The target is an MH1 domain-containing protein from Euteleostomi.

Target sequence, numbered sequentially from the first residue shown: LRNMSSILPFTPPVVKRLLGWKKSQNGQEEKWCEKAVKSLVKKLKKTGQLDELEKAITTQNCNTKCVTIPRSLDGRLQVSHRKGLPHVIYCRLWRWPDLHSHHELRAIETCEYAFNLKKDEVCVNPYHYQRVETHSVHNKLLQKHTLYCSIFKLGFRVCALIRL

Starting nanobody sequence, numbered the same way: QVQLVESGGGLVQAGGSLRLSCTASGRTSSLTTYAWFRQAPGKERDRVSAIDNVDDYTWYHDSVKGRFTISRDNAKNTVYLQMNSLKPEDTAVYYCAAEEERGDDDDDFEVYWGQGTQVTVSS

Predicted complex (target, then binder):
């Protein structure tokens, strides 16, 4: 007979820590977010990238390495019967709970596995993506210049859009 | 035990059209996503288009969007790639791929590949 503790759900400590950094909480979505973080942790343990993800999340530092998962044939990640673009899922989870689409994201120039590069792996480090406006081209250009100036002036990878 | 067979490749003049077919056989009930890849000589294999046979999601590489159309016939276990307005840079071996239904954790699924069909677009 199985031990009752061996059949109960188990949430690894690292998953609990990463969920603690989640930006939004909705009772209906809480279980799904837990499954999404568990899925990612499982993949990253196999590739030794878990520490880098935790570093990026806890320090909020874009000067961290790519954190990658395999790219599926249609580019979507499946978690608990729901499919979505992997970089959008994890950017929404840890940075922008109101993120609507991948058109609002632009990868930083140093991200070698950005989603739009269409490589066999895709970067899901949320601090390798910046949120951009989908309004007029003029507004996008102004926002882009402001972000670049903030980064260069400070001499750090300070993601000004995230903190402002 | 899934086998994918491509057909419909050939030689065509620039501006012409071809329709590729990919027919799956064997244990096909577990397949949910089909894709087309292509590989030109001396280049890495590149993604062209994909279709999910459950929710009808489609994806296209920007270089082919508006010119290529992916479609399916589930009764025949066949996926098609209609290629219009072909250019010499579309010259490649085209491969069909299929992906098994993924579990809740998006892990441990099989991807199957066809043998490829040559498409040559002359100027």
């Amino acid at each position: 007979l199985r031990n009752m503790s061996s059949i109960l759900p188990f949430t690894p400590p690292v998953v609990k820590r990463l969920l603690g950094w989640k930006k939004s909480q909705n009772g209906q979505e809480e279980k799904w977010c837990e499954k999404a973080v568990k899925s990612l942790v499982k993949k990253l343990k196999k590739t030794g990238q878990l520490d880098e993800l935790e570093k990026a999340i806890t320090t909020q530092n874009c000067n961290t390495k790519c954190v990658t998962i395999p790219r599926s044939l249609d580019g979507r990640l499946q978690v608990s019967h729901r499919k979505g673009l992997p970089h959008v899922i994890y950017c929404r989870l840890w940075r922008w709970p109101d993120l609507h689409s991948h058109h609002e994201l632009r990868a930083i120039e140093t991200c070698e596995y950005a989603f739009n590069l269409k490589k066999d792996e895709v970067c899901v480090n949320p601090y390798h993506y910046q949120r951009v406006e989908t309004h007029s081209v003029h507004n996008k250009l102004l926002q882009k210049h402001t972000l670049y100036c903030s980064i260069f002036k400070l001499g750090f990878r300070v993601c000004a859009l995230i903190r402002l | 035990q899934v086998q994918l067979v491509e057909s419909g490749g050939g030689l065509v003049q620039a501006g012409g059209s071809l329709r590729l077919s990919c027919t799956a056989s064997g244990r096909t009930s577990s397949l949910t996503t089909y894709a087309w890849f292509r590989q030109a000589p001396g280049k890495e294999r590149d993604r062209v288009s994909a279709i999910d046979n459950v929710d009808d999601y489609t994806w296209y590489h920007d270089s082919v969007k508006g010119r290529f159309t992916i479609s399916r016939d589930n009764a025949k276990n066949t996926v098609y790639l209609q290629m219009n307005s072909l250019k010499p840079e579309d010259t490649a071996v085209y491969y069909c791929a299929a992906e098994e239904e993924r579990g809740d954790d998006d892990d441990d699924f099989e991807v199957y590949w066809g043998q490829g069909t040559q498409v040559t677009v002359s100027s």

All structures and binding outcomes reported here were computed; none was measured in an experiment.

The first mutant combined two swaps, Ser30 to Gly in CDR1 and Asp107 to Asn in CDR3. The predicted effect of this pair on binding was strongly detrimental, and the starting design stayed the baseline. Ser30 had no steady contact with the target, whereas Asp107 formed a salt bridge with the target's Lys42. Asparagine carries no charge, so it could not have kept that salt bridge, which may have contributed. The model gave no reliable placement for the mutant, so its own contacts could not be read.

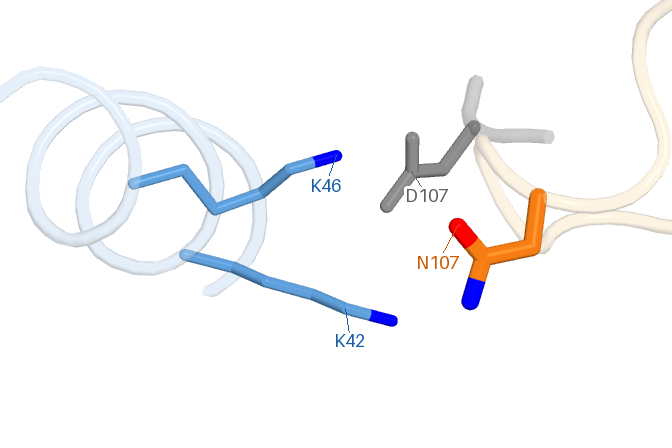
Close-up of the binder's Asp107 to Asn swap (old side chain gray, new one orange) near target residues Lys42 and Lys46 (blue), with the variant laid onto the baseline pose. Dashes in these pictures mark polar contacts in a single prediction; only those that persist from model to model count as bonds in the text.

The second mutant carried Tyr57 to Gln in CDR2, with Arg102 to Gln, Asp104 to Val and Asp108 to Thr in CDR3. Carrying these four swaps, the binder was predicted to bind far worse than the baseline, which was retained. In the baseline, Tyr57 lay against the target's Asp74 and Arg76, Arg102 hydrogen-bonded to the backbone of Arg76, and Asp104 met Ser80 through a backbone-to-backbone hydrogen bond. Asp108 was only marginally in contact with Lys46. Glutamine lacks tyrosine's aromatic ring, a plausible loss at position 57, but the four swaps could not be separated and the mutant's pose was not trustworthy.

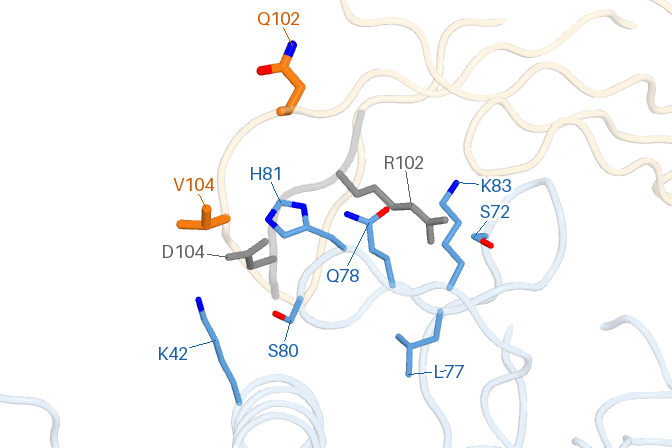
Close-up of the binder's Asp104 to Val and Arg102 to Gln swaps near target residues Lys42, Ser72, Leu77, Gln78, Ser80, His81 and Lys83, with the variant laid onto the baseline pose.

The third mutant paired two CDR3 swaps, Glu99 to Gln and Asp107 to Asn. For the binder in complex with the target, this variant was modelled as an affinity-enhancing change, a plain improvement, and it became the new baseline. Gln99 kept everything Glu99 had done: it sat against the target's Ser72 and Leu73 and hydrogen-bonded to the backbone of Leu73. Asn107 gave up the salt bridge with Lys42 and touched Lys42 and Lys43 only lightly. Phe109, itself unchanged, gained contact with Pro70. That added hydrophobic contact may have helped, but the contacts did not show which swap mattered.

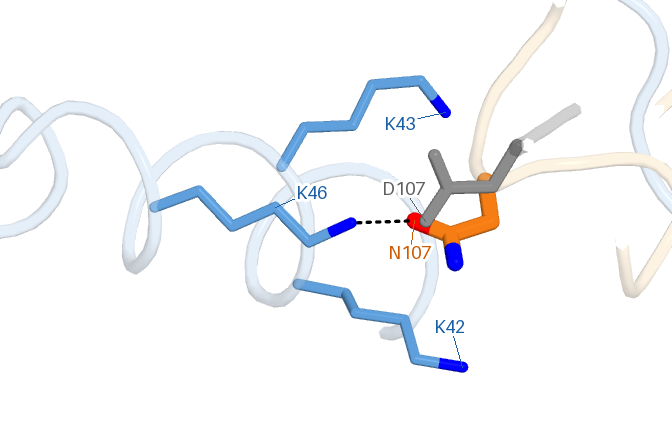
Close-up of the binder's Asp107 to Asn swap near target residues Lys42, Lys43 and Lys46.

The next mutant changed Thr33 to Ala in CDR1 and, in CDR3, Asp106 to Pro, Asn107 back to Asp, and Phe109 to Tyr. Introducing these swaps into the binder was computed to lower its affinity for the target sharply, so the baseline held. The binder settled in a different pose. Position 33 left Leu73 and Asp74 for Ile7 and Leu8, and position 109 left Pro70 and Ser72 for Ser5 and Ser6. Position 106 lost its backbone hydrogen bond to Lys43 and its contact with Val79, and lay against Lys35 and Lys38 instead. Asp107 formed a new salt bridge with Lys38. That salt bridge evidently did not make up for leaving the original site, though no single swap could be held responsible.

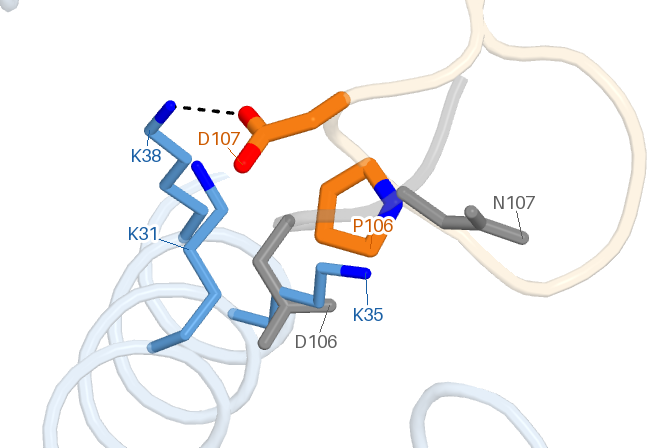
Close-up of the binder's Asn107 to Asp and Asp106 to Pro swaps near target residues Lys31, Lys35 and Lys38, with the old binder laid onto the new pose.

Another mutant carried three CDR2 swaps, Ala50 to Asn, Asp55 to Met and Trp59 to Phe, plus Asn107 to Asp in CDR3. The predicted effect on binding was again strongly detrimental, and the baseline did not change. Ala50 had sat against the target's Asp74, Asp55 had formed a salt bridge with Arg76, and Trp59 had covered Lys118. Methionine is uncharged and could not have paired with Arg76, a likely part of the loss. With no dependable pose, the other contributions remained open.

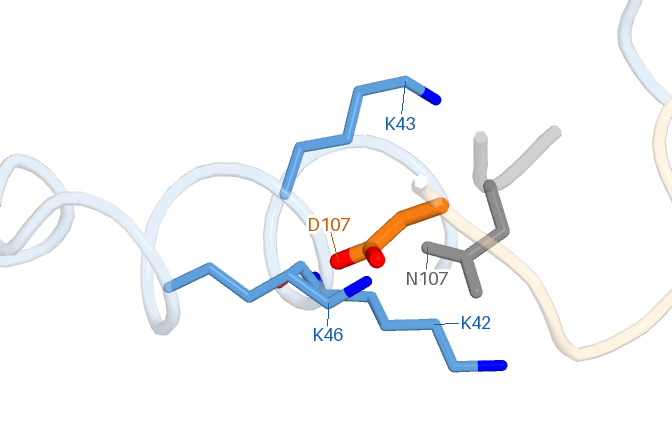
Close-up of the binder's Asn107 to Asp swap near target residues Lys42, Lys43 and Lys46, with the variant laid onto the baseline pose.

A further mutant combined Thr33 to Ala and Tyr34 to Met in CDR1, Val54 to Asn in CDR2 and Asp106 to Pro in CDR3. Carrying them, the binder was predicted to bind far worse than the baseline, which was kept. Tyr34 and Val54 had no steady target contact. Thr33 had lain against Leu73 and Asp74, while Asp106 had contributed a backbone hydrogen bond to Lys43 and contact with Val79. Alanine is smaller than threonine and may have filled the space beside Leu73 and Asp74 less well, but the model could not confirm this.

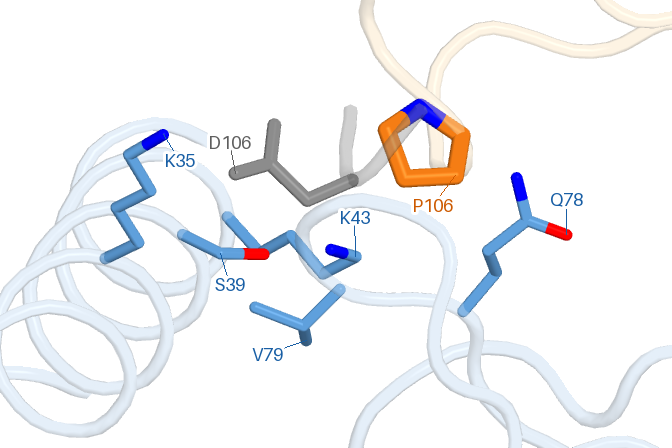
Close-up of the binder's Asp106 to Pro swap near target residues Lys35, Ser39, Lys43, Gln78 and Val79, with the variant laid onto the baseline pose.

The following mutant held Tyr34 to Asp in CDR1 and Asp52 to Val, Asp55 to Glu and Tyr57 to His in CDR2. For the binder in complex with the target, this variant was modelled as a strongly affinity-reducing change, and the baseline stood. Asp52 had formed salt bridges with Arg76 and Lys83 despite lying close to the like-charged Asp74, Asp55 had also paired with Arg76, and Tyr57 had sat against Asp74 and Arg76. Valine could form no salt bridge, which may have weakened the hold on this basic pair. No confident complex emerged to test the idea.

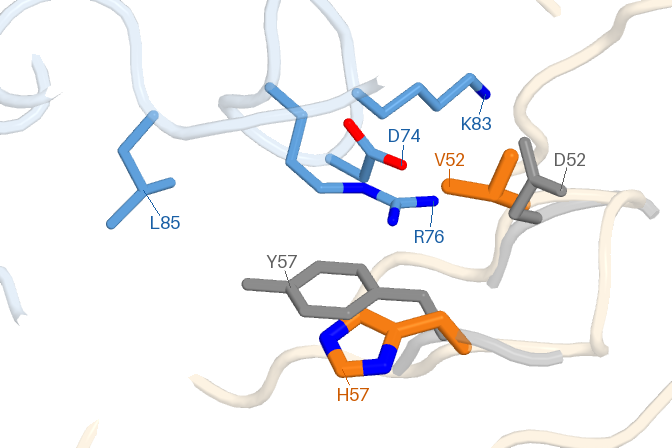
Close-up of the binder's Asp52 to Val and Tyr57 to His swaps near target residues Asp74, Arg76, Lys83 and Leu85, with the variant laid onto the baseline pose.

A two-swap mutant changed Tyr57 to Asn in CDR2 and Asp104 to Glu in CDR3. Introducing them into the binder was computed to lower its affinity for the target by a large margin, leaving the baseline in place. Asp104 by then had no steady contact with the target, whereas Tyr57 still lay against Asp74 and Arg76. Asparagine is smaller and not aromatic, so the loss of tyrosine's surface was the likelier cause, although Asp104 to Glu was not tested alone.

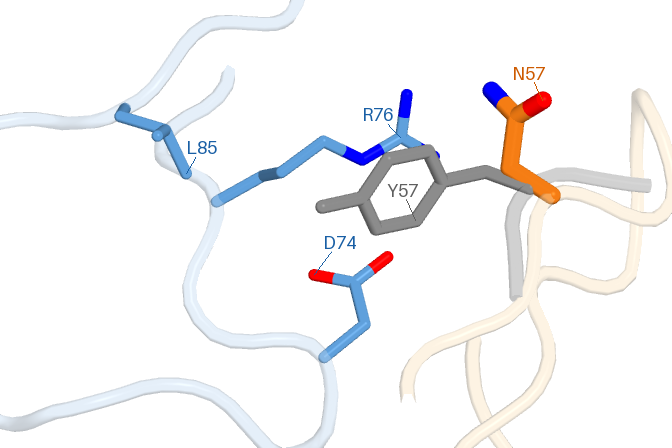
Close-up of the binder's Tyr57 to Asn swap near target residues Asp74, Arg76 and Leu85, with the variant laid onto the baseline pose.

The next mutant brought together Thr33 to Asn in CDR1, Tyr57 to Asp in CDR2, and Asp105 to Thr and Asp106 to Gly in CDR3. The predicted effect on binding was heavily detrimental, and the baseline was not replaced. Thr33 had touched Leu73 and Asp74, Tyr57 had touched Asp74 and Arg76, Asp105 had hydrogen-bonded to the backbone of Ser80, and Asp106 had made its backbone hydrogen bond to Lys43. An aspartate at position 57 would have placed a negative charge near the target's own Asp74, a probable source of repulsion. The mutant's pose was too uncertain to check.

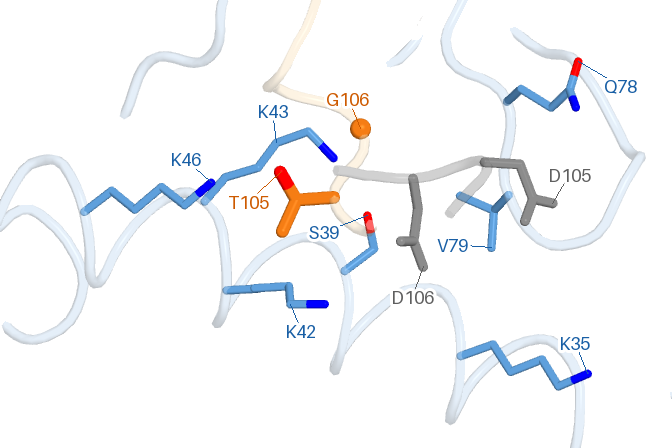
Close-up of the binder's Asp105 to Thr and Asp106 to Gly swaps near target residues Lys35, Ser39, Lys42, Lys43, Lys46, Gln78 and Val79, with the variant laid onto the baseline pose.

Another mutant combined Ser30 to Gly and Tyr34 to Met in CDR1, Asp52 to Ser in CDR2 and Asp106 to Pro in CDR3. Carrying these swaps, the binder was predicted to bind better than the baseline, and it became the new one. Positions 30 and 34 had no steady target contact before or after. Ser52 lost the salt bridges with Arg76 and Lys83 and kept only light contact with them and Asp74. Pro106 exchanged the contacts with Lys43 and Val79 for one with Gln78, while Asn107 gained a backbone hydrogen bond to Lys43. Removing the like charge facing Asp74 may have offset the lost salt bridges, but the gain belonged to the set.

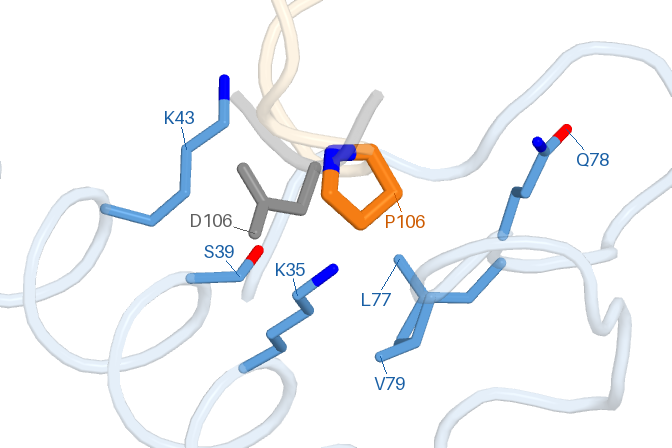
Close-up of the binder's Asp106 to Pro swap near target residues Lys35, Ser39, Lys43, Leu77, Gln78 and Val79.

A smaller mutant then changed Thr33 to Ala in CDR1 and Phe109 to Tyr in CDR3. For the binder in complex with the target, this variant was modelled as a strongly affinity-reducing change, and the baseline was retained. Thr33 had lain against Leu73 and Asp74, and Phe109 against Pro70 and Ser72. Tyrosine adds a polar hydroxyl to phenylalanine's ring, which may have suited the contact with Pro70 poorly. The two swaps were not separated, and no reliable pose was available.

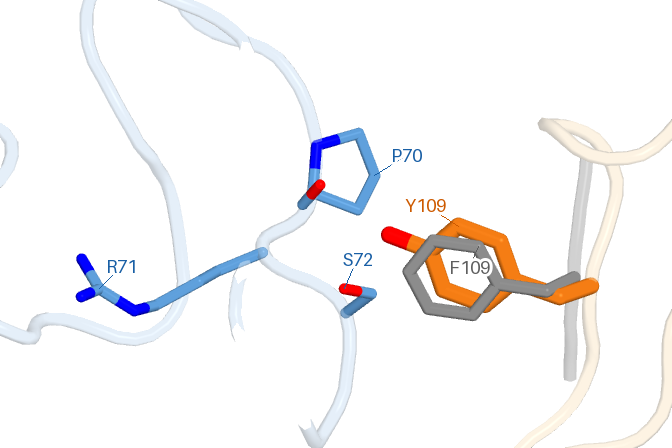
Close-up of the binder's Phe109 to Tyr swap near target residues Pro70, Arg71 and Ser72, with the variant laid onto the baseline pose.

The next mutant carried Tyr57 to Phe in CDR2 and, in CDR3, Asp105 to Leu, Pro106 to Asn and Asp108 to Gly. Introducing these swaps was computed to lower the binder's affinity for the target greatly, so the baseline remained. Phe57 kept tyrosine's contacts with Asp74 and Arg76. In CDR3, Leu105 lost the hydrogen bond to Ser39 and the salt bridge with Lys42, retaining a backbone hydrogen bond to Lys42. Asn106 left Gln78 for slight contact with Lys42 and Lys46, and Gly108 lost a second salt bridge with Lys42. The pose shifted, and Asn107 came away from Leu77. Losing both negative charges beside Lys42 probably contributed.

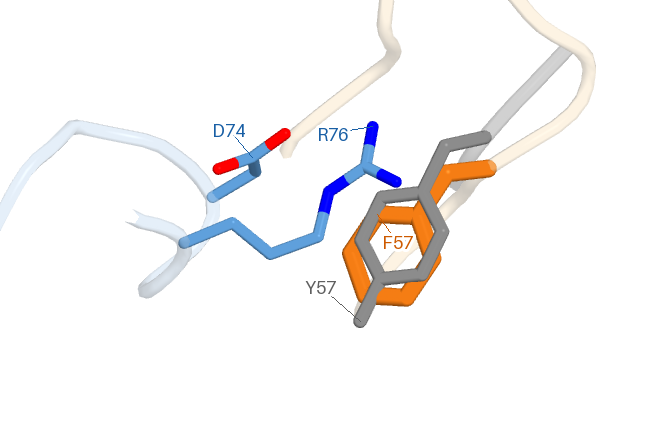
Close-up of the binder's Tyr57 to Phe swap near target residues Asp74 and Arg76.

A two-swap mutant changed Ala35 to Thr in CDR1 and Gln99 to Arg in CDR3. The predicted effect on binding was strongly detrimental, and the baseline stayed as it was. Ala35 had sat against Leu73. Gln99 had lain against Ser72 and Leu73 and hydrogen-bonded to the backbone of Leu73. Both replacements are larger, and arginine adds a charge, so they may have fitted poorly around Leu73. No trustworthy pose showed which did more harm.

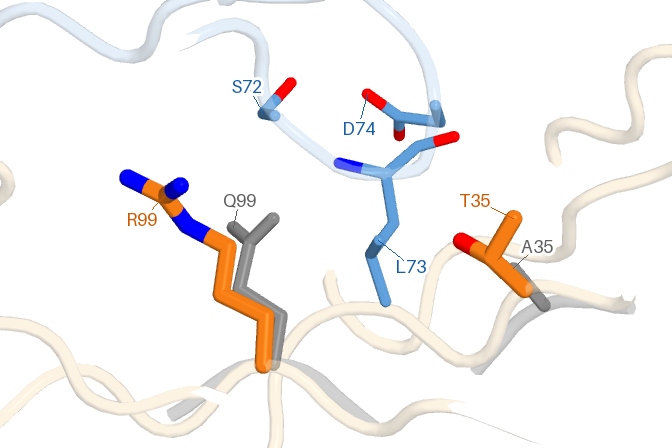
Close-up of the binder's Gln99 to Arg and Ala35 to Thr swaps near target residues Ser72, Leu73 and Asp74, with the variant laid onto the baseline pose.

The following mutant changed four CDR3 residues: Asp105 to Asn, Asn107 to Ser, Asp108 to Gly and Phe109 to Tyr. Carrying them, the binder was predicted to bind far worse than the baseline, which was kept. Asp105 and Asp108 had both formed salt bridges with Lys42. Asn107 had hydrogen-bonded to Ser39, made a backbone hydrogen bond to Lys43 and touched Leu77, and Phe109 had covered Pro70 and Ser72. As neither asparagine nor glycine carries a charge, the pairing with Lys42 was probably lost. The unreliable pose allowed no finer division.

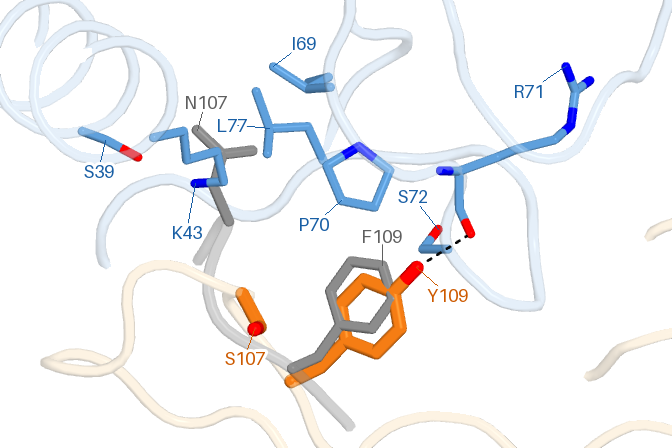
Close-up of the binder's Phe109 to Tyr and Asn107 to Ser swaps near target residues Ser39, Lys43, Ile69, Pro70, Arg71, Ser72 and Leu77.

Another mutant combined Thr33 to Ile in CDR1, Tyr57 to Arg in CDR2, and Asp105 to Glu and Pro106 to Tyr in CDR3. For the binder in complex with the target, this variant was modelled as a severely affinity-reducing change, and the baseline held. Thr33 had touched Leu73 and Asp74, Tyr57 had touched Asp74 and Arg76, Asp105 had bonded with Ser39 and Lys42, and Pro106 had sat against Gln78. Arginine at position 57 might have attracted Asp74 but would also have repelled Arg76. That remained a guess, as the complex could not be placed confidently.

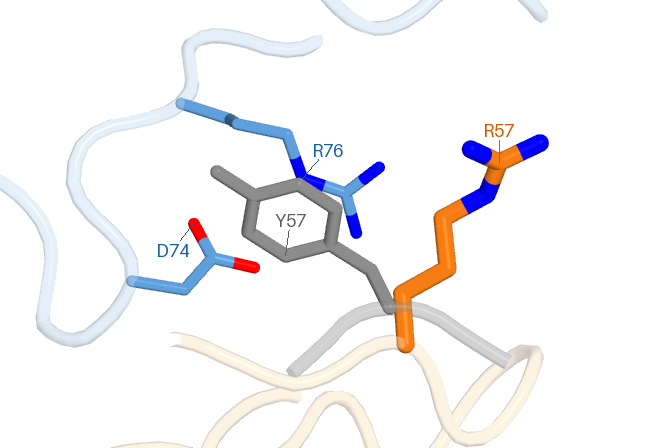
Close-up of the binder's Tyr57 to Arg swap near target residues Asp74 and Arg76, with the variant laid onto the baseline pose.

The next mutant changed Ala50 to Thr and Tyr57 to Ser in CDR2, and Asp105 to Leu and Asp108 to Tyr in CDR3. Introducing these swaps was computed to lower the binder's affinity for the target markedly, and the baseline was unchanged. Ala50 and Tyr57 had both lain against Asp74, with Tyr57 also reaching Arg76, while Asp105 and Asp108 had paired with Lys42. Leucine and tyrosine are uncharged, so neither could have restored those salt bridges. The mutant had no dependable pose.

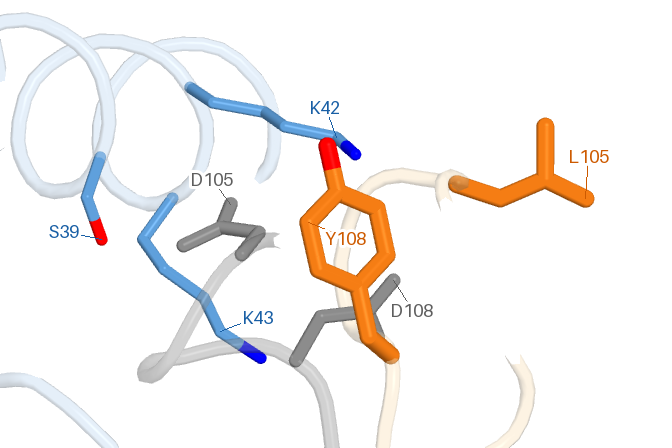
Close-up of the binder's Asp108 to Tyr and Asp105 to Leu swaps near target residues Ser39, Lys42 and Lys43, with the variant laid onto the baseline pose.

The last mutant carried Asn53 to Trp, Val54 to Asn and Asp56 to Pro in CDR2, and Val111 to Ile in CDR3. The predicted effect on binding was favorable, a plain gain, and this mutant became the baseline. Val54 had only grazed Lys83, whereas Asn54 hydrogen-bonded to it, as a polar side chain can and valine cannot. Ile111 kept valine's contact with Leu73, and positions 53 and 56 had no steady contact before or after. Elsewhere, Asp55 added a salt bridge with Lys83, and Arg47 exchanged a hydrogen bond to the backbone of Ser72 for one to the backbone of Lys119. The share due to each swap was not resolved.

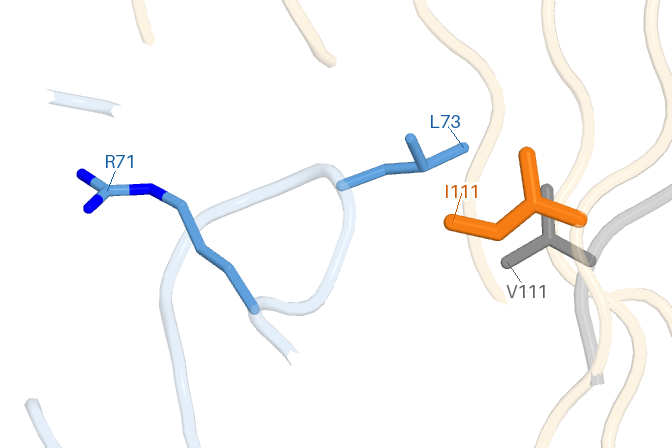
Close-up of the binder's Val111 to Ile swap near target residues Arg71 and Leu73.

That mutant was the best design overall, predicted to bind far better than the starting nanobody.

Final nanobody sequence: QVQLVESGGGLVQAGGSLRLSCTASGRTSGLTTMAWFRQAPGKERDRVSAISWNDPYTWYHDSVKGRFTISRDNAKNTVYLQMNSLKPEDTAVYYCAAQEERGDDPNDFEIYWGQGTQVTVSS

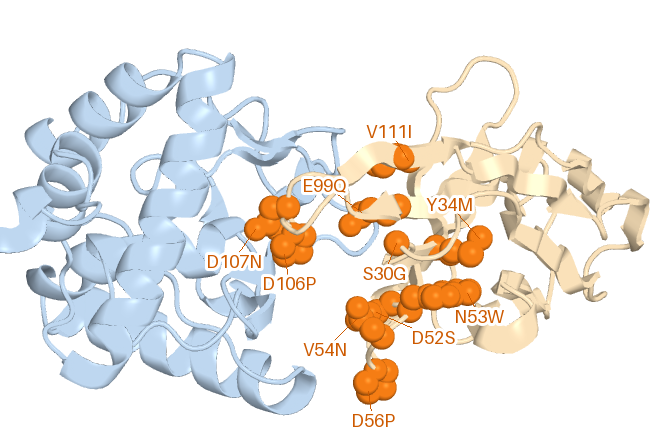
The whole final complex, with the target in pale blue, the binder in pale orange, and the side chains that differ from the start shown as orange spheres.

Taken together, the predictions favored a binder that matched three features of this target. The first was the exposed Leu73, with Pro70 nearby. In the final model, Ala35, Phe37, Ala97 and Ile111 of the binder lay against Leu73, and Phe109 covered Pro70. This region appeared to want small or hydrophobic side chains, with a neutral Gln99 bonding to the backbone of Leu73. Threonine at position 35 and arginine at 99 failed together, and Phe109 to Tyr failed in every combination tried.

The second was the mixed-charge patch of Asp74, Arg76 and Lys83. Tyr57 was best left alone: seven replacements failed, always alongside other swaps, and phenylalanine did so even with its contacts intact. Thr33 and Ala50 also tolerated none of the changes tried, with the same caveat. Asp55 supplied the negative charge for Arg76 and Lys83, and Asn54 a polar partner for Lys83. Position 52 accepted serine, so an acid there was not essential.

The third was the basic stretch around Lys42 and Lys43. An aspartate at position 105 was favored, since every replacement failed in company, even glutamate, which keeps the charge. Asn107 and Pro106 both appeared in improved designs, although each swap had also featured in a failed combination, so their value seemed to depend on context. At the edge of the site, Arg47 paired with Asp120, and Trp59 lay against Lys118.

The predictions therefore advised against removing the aromatic ring at position 57, stripping the acids that face Lys42 and Arg76, or placing bulk or charge beside Leu73. Because nearly every mutant combined several swaps, these remain computed preferences for the positions, not proven effects of single residues.